Biochemist: The target is a metallophosphoesterase from Lachnospiraceae, with this sequence: MNFYIADMHFGHKNVIRYDNRPFDSIEEMDKAMITLWNETVGDNDVVYILGDFSWYKEEKTAFILGCLKGHKVLIRGNHDHISPKVARHFERICEYAEIKDGEEKVVMSHYPMPFWNGQHRNSIHLYGHVHNSHQYNYCLSIEKELRQLQDIPMRMFNVGCMMTYMNYMPRTLNEILESKGGTEDGQK

The starting design is a 63-residue minibinder: MSEEIKKKIKEVASKGGDEELADEFLDEYAPKIRAGKADLEDFKLFEEFIDAFEDGDFEKLRR

The predicted pose of the binder on its target:
């Protein structure tokens, strides 16, 4: 089973305030995210981490990775510092990935892209980086414009852990598609 | 499991915080955390140990 998540920011005190995360401390946040991950992900599953995993030094980052179930693939973000001790916990480390997940083609990068490979054949783009910020709102505006004015397929999804449909745990592709597709179409 | 963890932390610290021993200690407990067997106090102890090891300051573990 493939799972996706971005922007966990283990150990980042300020992110709790920045994203309005529902935790009172770093320790509460880190434990909750580890617990939720291990309740969802099995030992044989694969998790794609779309960057900005940890603000800790290599020892704590490696320890946290060792505490998480499943095979891990890192799509590097701007804050991912990868020492040998951290790197050995990843099956693969890259800047960009394309995979097949069931019938879907999935295109992954840390940063959102308005155009991606296979887009016109309805491939899916997963991204992180922008959190729930004003930059995310800008991404939604561009997505809306391209969909409406240019009739371009725009199946792109923010998989930052702070997204409501992510709820601080890795999610399957179907869970991501069902959460967003079900909530916005009825409000026009 | 907190008392067991404290005893093993003291053992690693008494040997000067050898990196190999520290890694072996952490590797013993990571599977237990994956199995849901660690509470918040256990996490706190692991984080304090790792901080002391990274900083080279094991005196704070003896308290």
């Amino acid at each position: 089973m493939n799972f996706y998540i971005a922007d966990m920011h283990f150990g980042h005190k300020n992110v709790i305030r920045y994203d309005n995360r529902p935790f009172d401390s770093i320790e509460e946040m880190d434990k909750a995210m580890i617990t939720l991950w291990n309740e969802t992900v099995g030992d044989n599953d694969v998790v794609y981490i779309l960057g900005d995993f940890s603000w800790y030094k290599e020892e704590k980052t490696a320890f946290i990775l060792g505490c998480l179930k499943g095979h891990k693939v890192l799509i590097r973000g701007n804050h991912d510092h990868i020492s040998p001790k951290v790197a050995r916990h990843f099956e693969r480390i890259c800047e960009y990935a394309e995979i097949k997940d069931g019938e879907e083609k999935v295109v992954m990068s840390h940063y959102p892209m308005p155009f991606w490979n296979g887009q016109h054949r309805n491939s899916i783009h997963l991204y992180g980086h922008v959190h729930n910020s004003h930059q995310y709102n800008y991404c939604l505006s561009i997505e809306k414009e391209l969909r409406q004015l240019q009739d371009i397929p725009m199946r792109m999804f923010n998989v930052g852990c702070m997204m409501t449909y992510m709820n601080y745990m890795p999610r399957t592709l179907n869970e991501i598609l069902e959460s967003k597709g079900g909530t916005e179409d009825g409000q026009k | 499991m907190s008392e067991e963890i404290k005893k093993k932390i003291k053992e690693v610290a008494s040997k000067g915080g050898d990196e190999e021993l520290a890694d072996e200690f952490l590797d013993e407990y990571a599977p237990k955390i994956r199995a849901g067997k660690a509470d918040l106090e256990d996490f706190k102890l692991f984080e304090e140990f790792i901080d002391a090891f990274e900083d080279g300051d094991f005196e704070k573990l003896r308290r």

Where does it sit?

Structural biologist: On a mostly helical surface, where the target's nonpolar I34, F63 and C67 lie among charged residues such as E27, D30, K31, E59 and K60. The binder meets it with helices 2 and 3. Every structure and change in binding here is computed, not measured.

Biochemist: What happens to affinity when D39→S is introduced into the binder?

Structural biologist: Predicted affinity holds steady. Either loop residue only grazes target K31, and binder A38 loses its backbone hydrogen bond to that lysine at no evident cost. The starting design remains the parent, meaning the best so far.

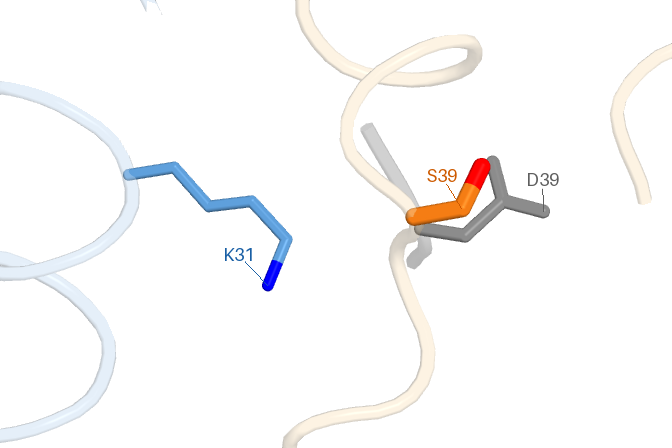
D39→S beside target K31, with the old side chain gray, the new one orange and target residues blue. Throughout, dashed lines are the polar contacts of just the one model drawn; the text follows the consensus of the predictions, so the two can differ.

Biochemist: Does A30→I disrupt association?

Structural biologist: No, predicted association is strongly promoted. On helix 2, alanine hardly reaches target G66 and C67, whereas isoleucine rests against both and F63, probably filling a nonpolar gap. Binder R34 also gains a hydrogen bond to the target's L68 backbone, though it nears the like-charged K72, and A38 loses its bond. This candidate becomes the parent.

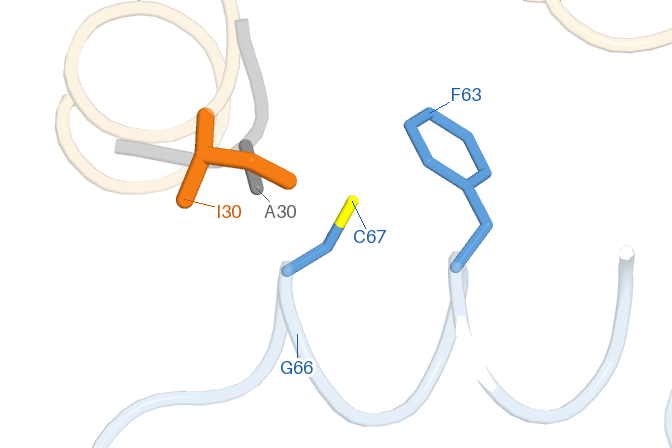
A30→I with target F63, G66 and C67.

Biochemist: Is the D23→E candidate going to bind worse?

Structural biologist: No, about equally in the prediction, so the parent stays. This helix 2 aspartate forms a salt bridge with target K85, while the longer glutamate merely brushes K85 and R88. That bridge seems dispensable.

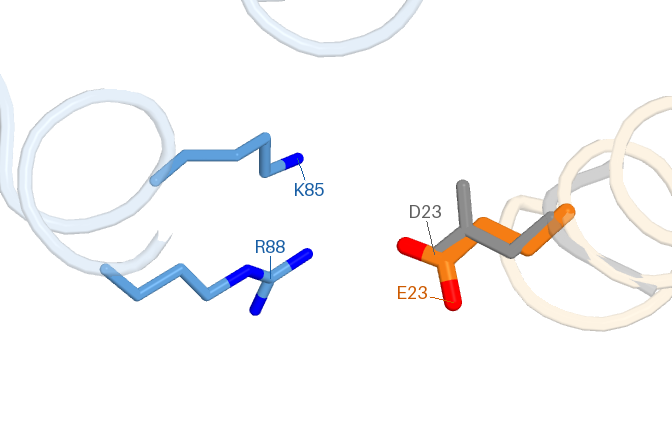
D23→E with target K85 and R88.

Biochemist: What happens to affinity with E19→L/I30→Q/A38→E/K44→R?

Structural biologist: Predicted affinity falls sharply, and the set is dropped. Binder L19 loses glutamate's salt bridge to target K85, E38 gains one to target K31, and R44 lies against target E27 as lysine does. Q30 keeps isoleucine's partners and hydrogen-bonds to the target's F63 backbone. A polar amide on that nonpolar patch may be costly, but no single substitution can be blamed.

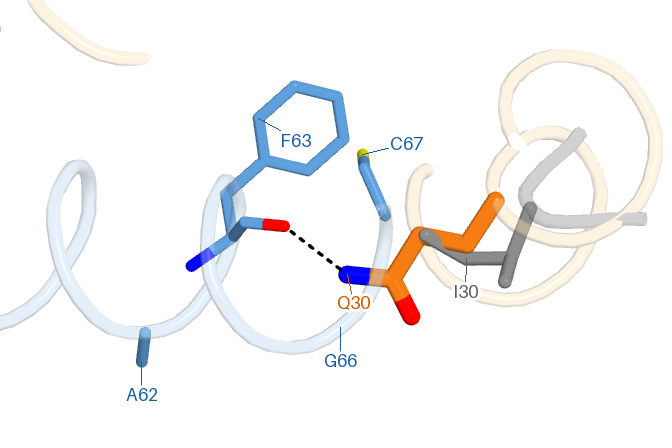
I30→Q with target A62, F63, G66 and C67.

Biochemist: Does A38→Q disrupt association?

Structural biologist: Yes, modelled association weakens, so alanine stays. In this loop alanine skims target K31, while the glutamine candidate makes a backbone hydrogen bond to it. Binder F43 gains contact with target D30, and I30 loses target G66. These mixed changes don't clearly explain the result.

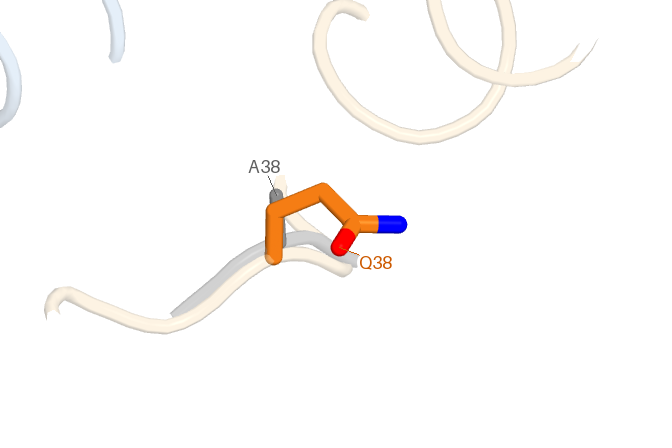
A38→Q on the binder.

Biochemist: Will the E47→M candidate bind worse?

Structural biologist: No, it is expected to bind better, and becomes the parent. On helix 3, glutamate touches target K60 but sits near the acidic E27 and D30. Methionine keeps K60 and reaches target Y56 and F63, plausibly replacing repulsion with nonpolar packing. Binder A38 also regains its backbone bond, and F43 meets target D30.

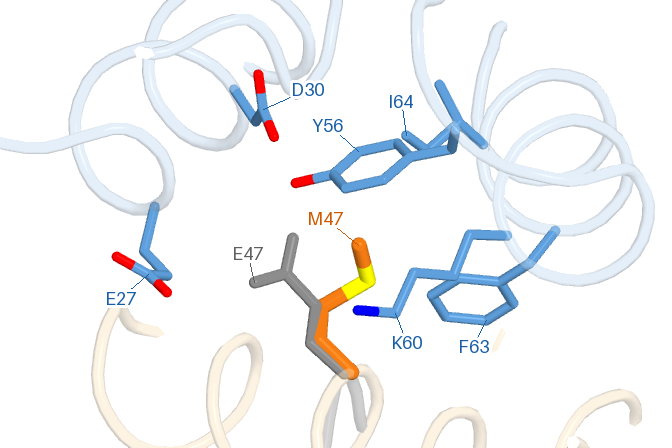
E47→M with target E27, D30, Y56, K60 and F63.

Biochemist: What does A22→V/F46→L/D51→E/F53→Y do to affinity?

Structural biologist: Computed affinity rises, and all four are carried forward. Position 22 has no lasting target contact either way. Along helix 3, L46 still meets target F63, E51 adds packing to the salt bridge with target K60, and Y53 reaches target E59, which the parent's phenylalanine doesn't steadily touch. Binder R34 gains a salt bridge to target D43 and E54 a hydrogen bond to the K60 backbone, while I30 loses G66. The credit belongs to the set.

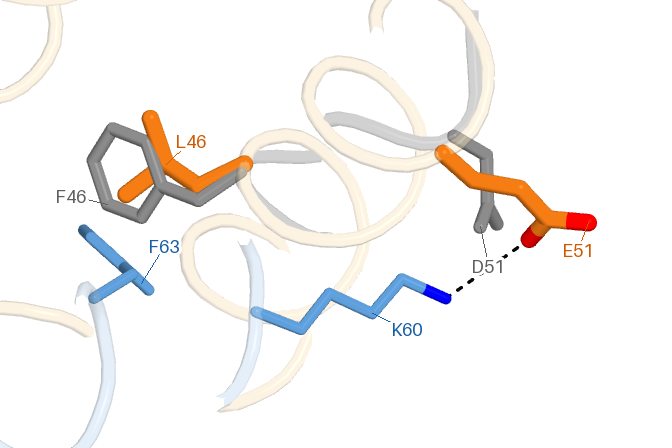
D51→E/F46→L with target K60 and F63.

Biochemist: Does M47→V disrupt association?

Structural biologist: Yes, association is predicted to suffer, so methionine stays. Valine retains target K60 but loses Y56 and F63. Being nonpolar apparently isn't enough without the reach.

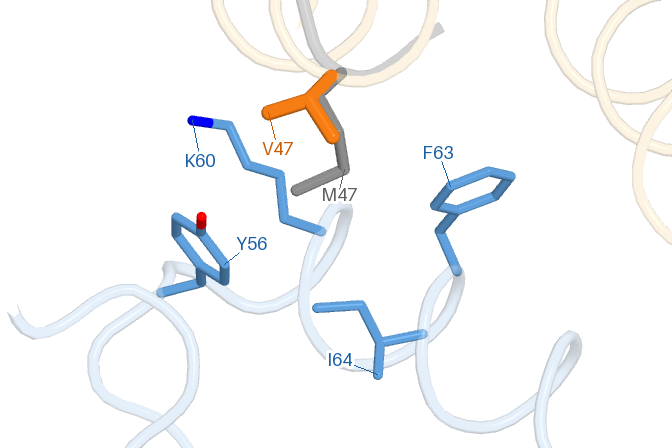
M47→V with target Y56, K60, F63 and I64.

Biochemist: Is I30→V going to make binding worse?

Structural biologist: No, predicted binding is about equal. Valine, like isoleucine, sits against target F63 and C67, so a smaller branched side chain seems sufficient here. The parent keeps isoleucine.

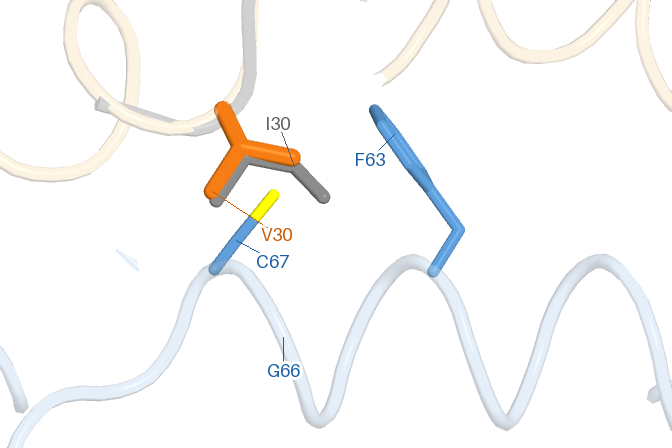
I30→V with target F63, G66 and C67.

Biochemist: How does affinity respond to I33→V/A35→S/K37→E/D55→N?

Structural biologist: It holds steady in the prediction, leaving the parent unchanged. Binder V33 keeps target C67 but loses F63, positions 35 and 37 have no stable target contact, and 55 still only grazes target K57. Binder F43 picks up F63 and R34 makes a backbone hydrogen bond to target N38, perhaps compensating.

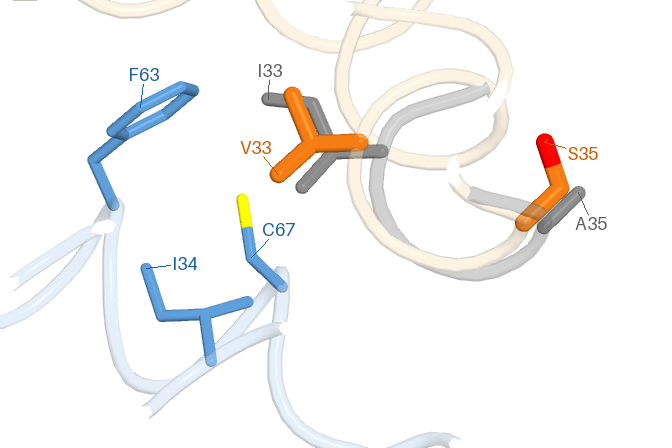
I33→V/A35→S with target I34, F63 and C67.

Biochemist: Does A35→S alone disrupt association?

Structural biologist: No, modelled association is unaffected. Neither side chain at this helix 2 position steadily engages the target, and alanine stays.

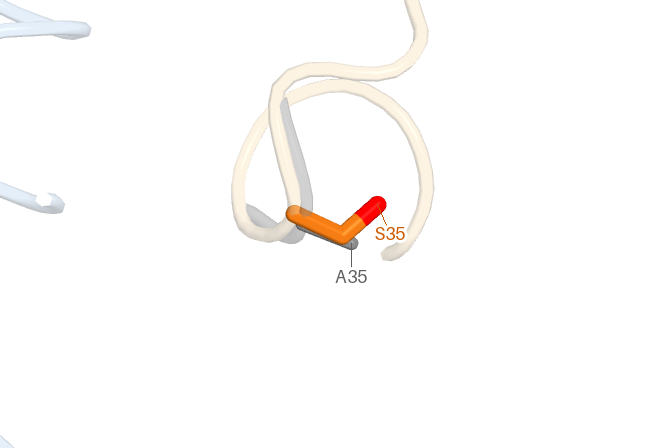
A35→S on the binder.

Biochemist: Is the R34→G/F43→Y/I50→Q/E54→L candidate going to bind worse?

Structural biologist: Yes, far worse by prediction, and it is discarded. It can't be placed reliably, so its contacts are unknown. In the parent, R34 bonds to target D43 and the G66 and L68 backbones, F43 lies on target D30, K31 and I34, I50 covers target E59, K60 and F63, and E54 bonds to the K60 backbone. Disturbing any of these could matter, and glycine may also loosen helix 2.

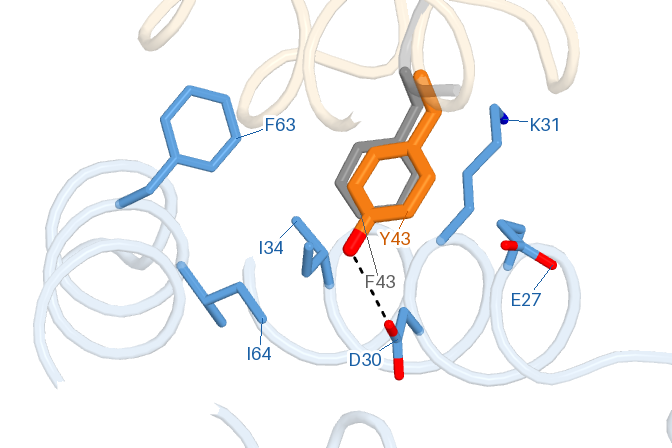
F43→Y with target residues including D30, K31 and I34.

Biochemist: What happens to affinity with Y53→D?

Structural biologist: Predicted affinity falls, so tyrosine stays. Its ring leans on target E59, whereas aspartate puts a negative charge beside that glutamate, probably repelling it. Binder E51 also loses its packing against target K60.

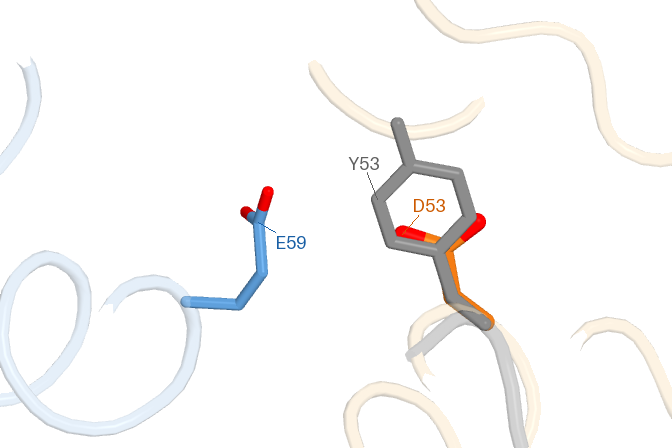
Y53→D with target E59.

Biochemist: Does L40→F interfere with association?

Structural biologist: No, computed association is much the same. On helix 3, leucine contacts target E27 and K31, while phenylalanine contacts E27 and E28, and binder K44 loses E27. It looks like an even trade, and leucine stays.

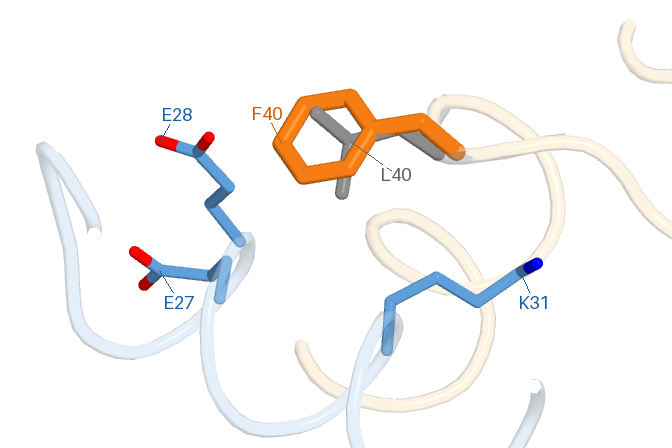
L40→F with target E27, E28 and K31.

Biochemist: Will the D23→E/R34→T/D39→Y/E54→Y candidate bind worse?

Structural biologist: Yes, it is expected to bind much worse, so the parent stands. No trustworthy placement emerges to show new contacts. D23→E alone is neutral in an earlier parent, and D39 scarcely meets target K31. That casts suspicion on replacing binder R34 and E54, both bonded to the target's backbone, but neither is isolated.

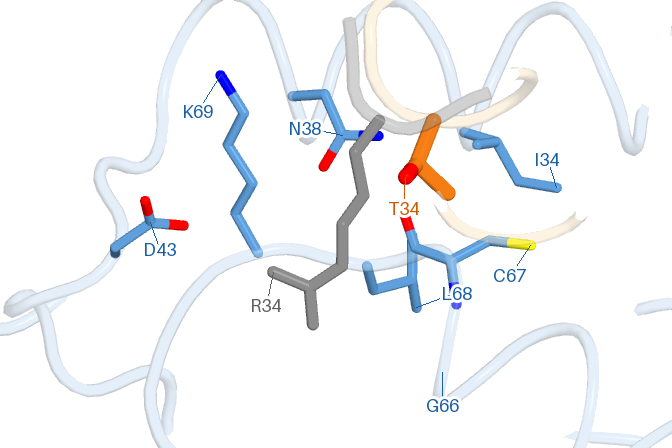
R34→T laid onto the parent's pose, with target residues including D43, G66 and L68.

Biochemist: What happens to affinity when L46→Q is introduced?

Structural biologist: Predicted affinity falls steeply, and leucine stays. Both residues touch target F63, so contacts alone don't explain it. Since phenylalanine and leucine both serve here, burying a polar amide is a plausible penalty.

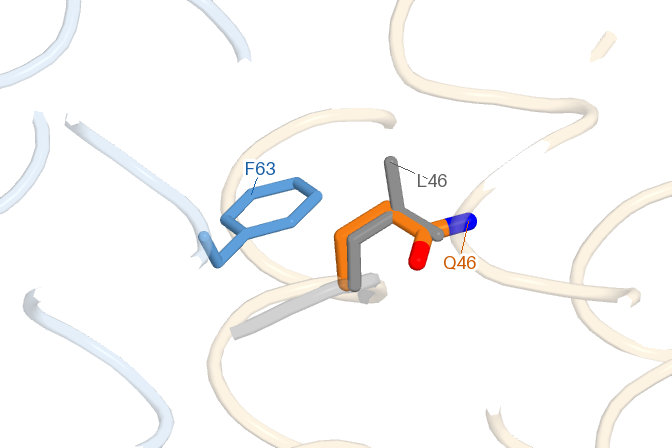
L46→Q with target F63.

Biochemist: Which design comes out best?

Structural biologist: The one carrying A22→V/A30→I/F46→L/E47→M/D51→E/F53→Y, predicted to bind far better than the start, with a confidently modelled interface: MSEEIKKKIKEVASKGGDEELVDEFLDEYIPKIRAGKADLEDFKLLMEFIEAYEDGDFEKLRR

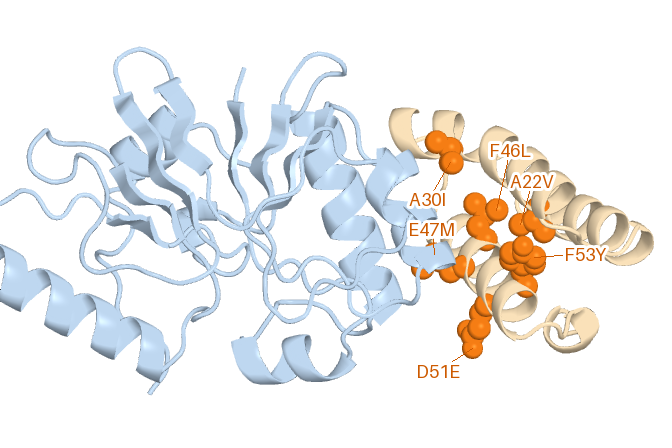
The final complex, target pale blue and binder pale orange, with side chains that differ from the start as orange spheres.

Biochemist: So what does this target want from a binder?

Structural biologist: The predictions favor nonpolar cover over target F63 and C67: isoleucine or valine at binder position 30, a hydrophobic residue at 46, and methionine's reach at 47, supported by L26, I33 and I50. Around that core they favor keeping binder R34, F43, E51 and E54, though the evidence comes from combined substitutions, and tyrosine over aspartate at 53. They disfavor glutamine at 46, 38 and possibly 30, a short side chain at 47, and acids at 47 or 53, which face the target's own acids.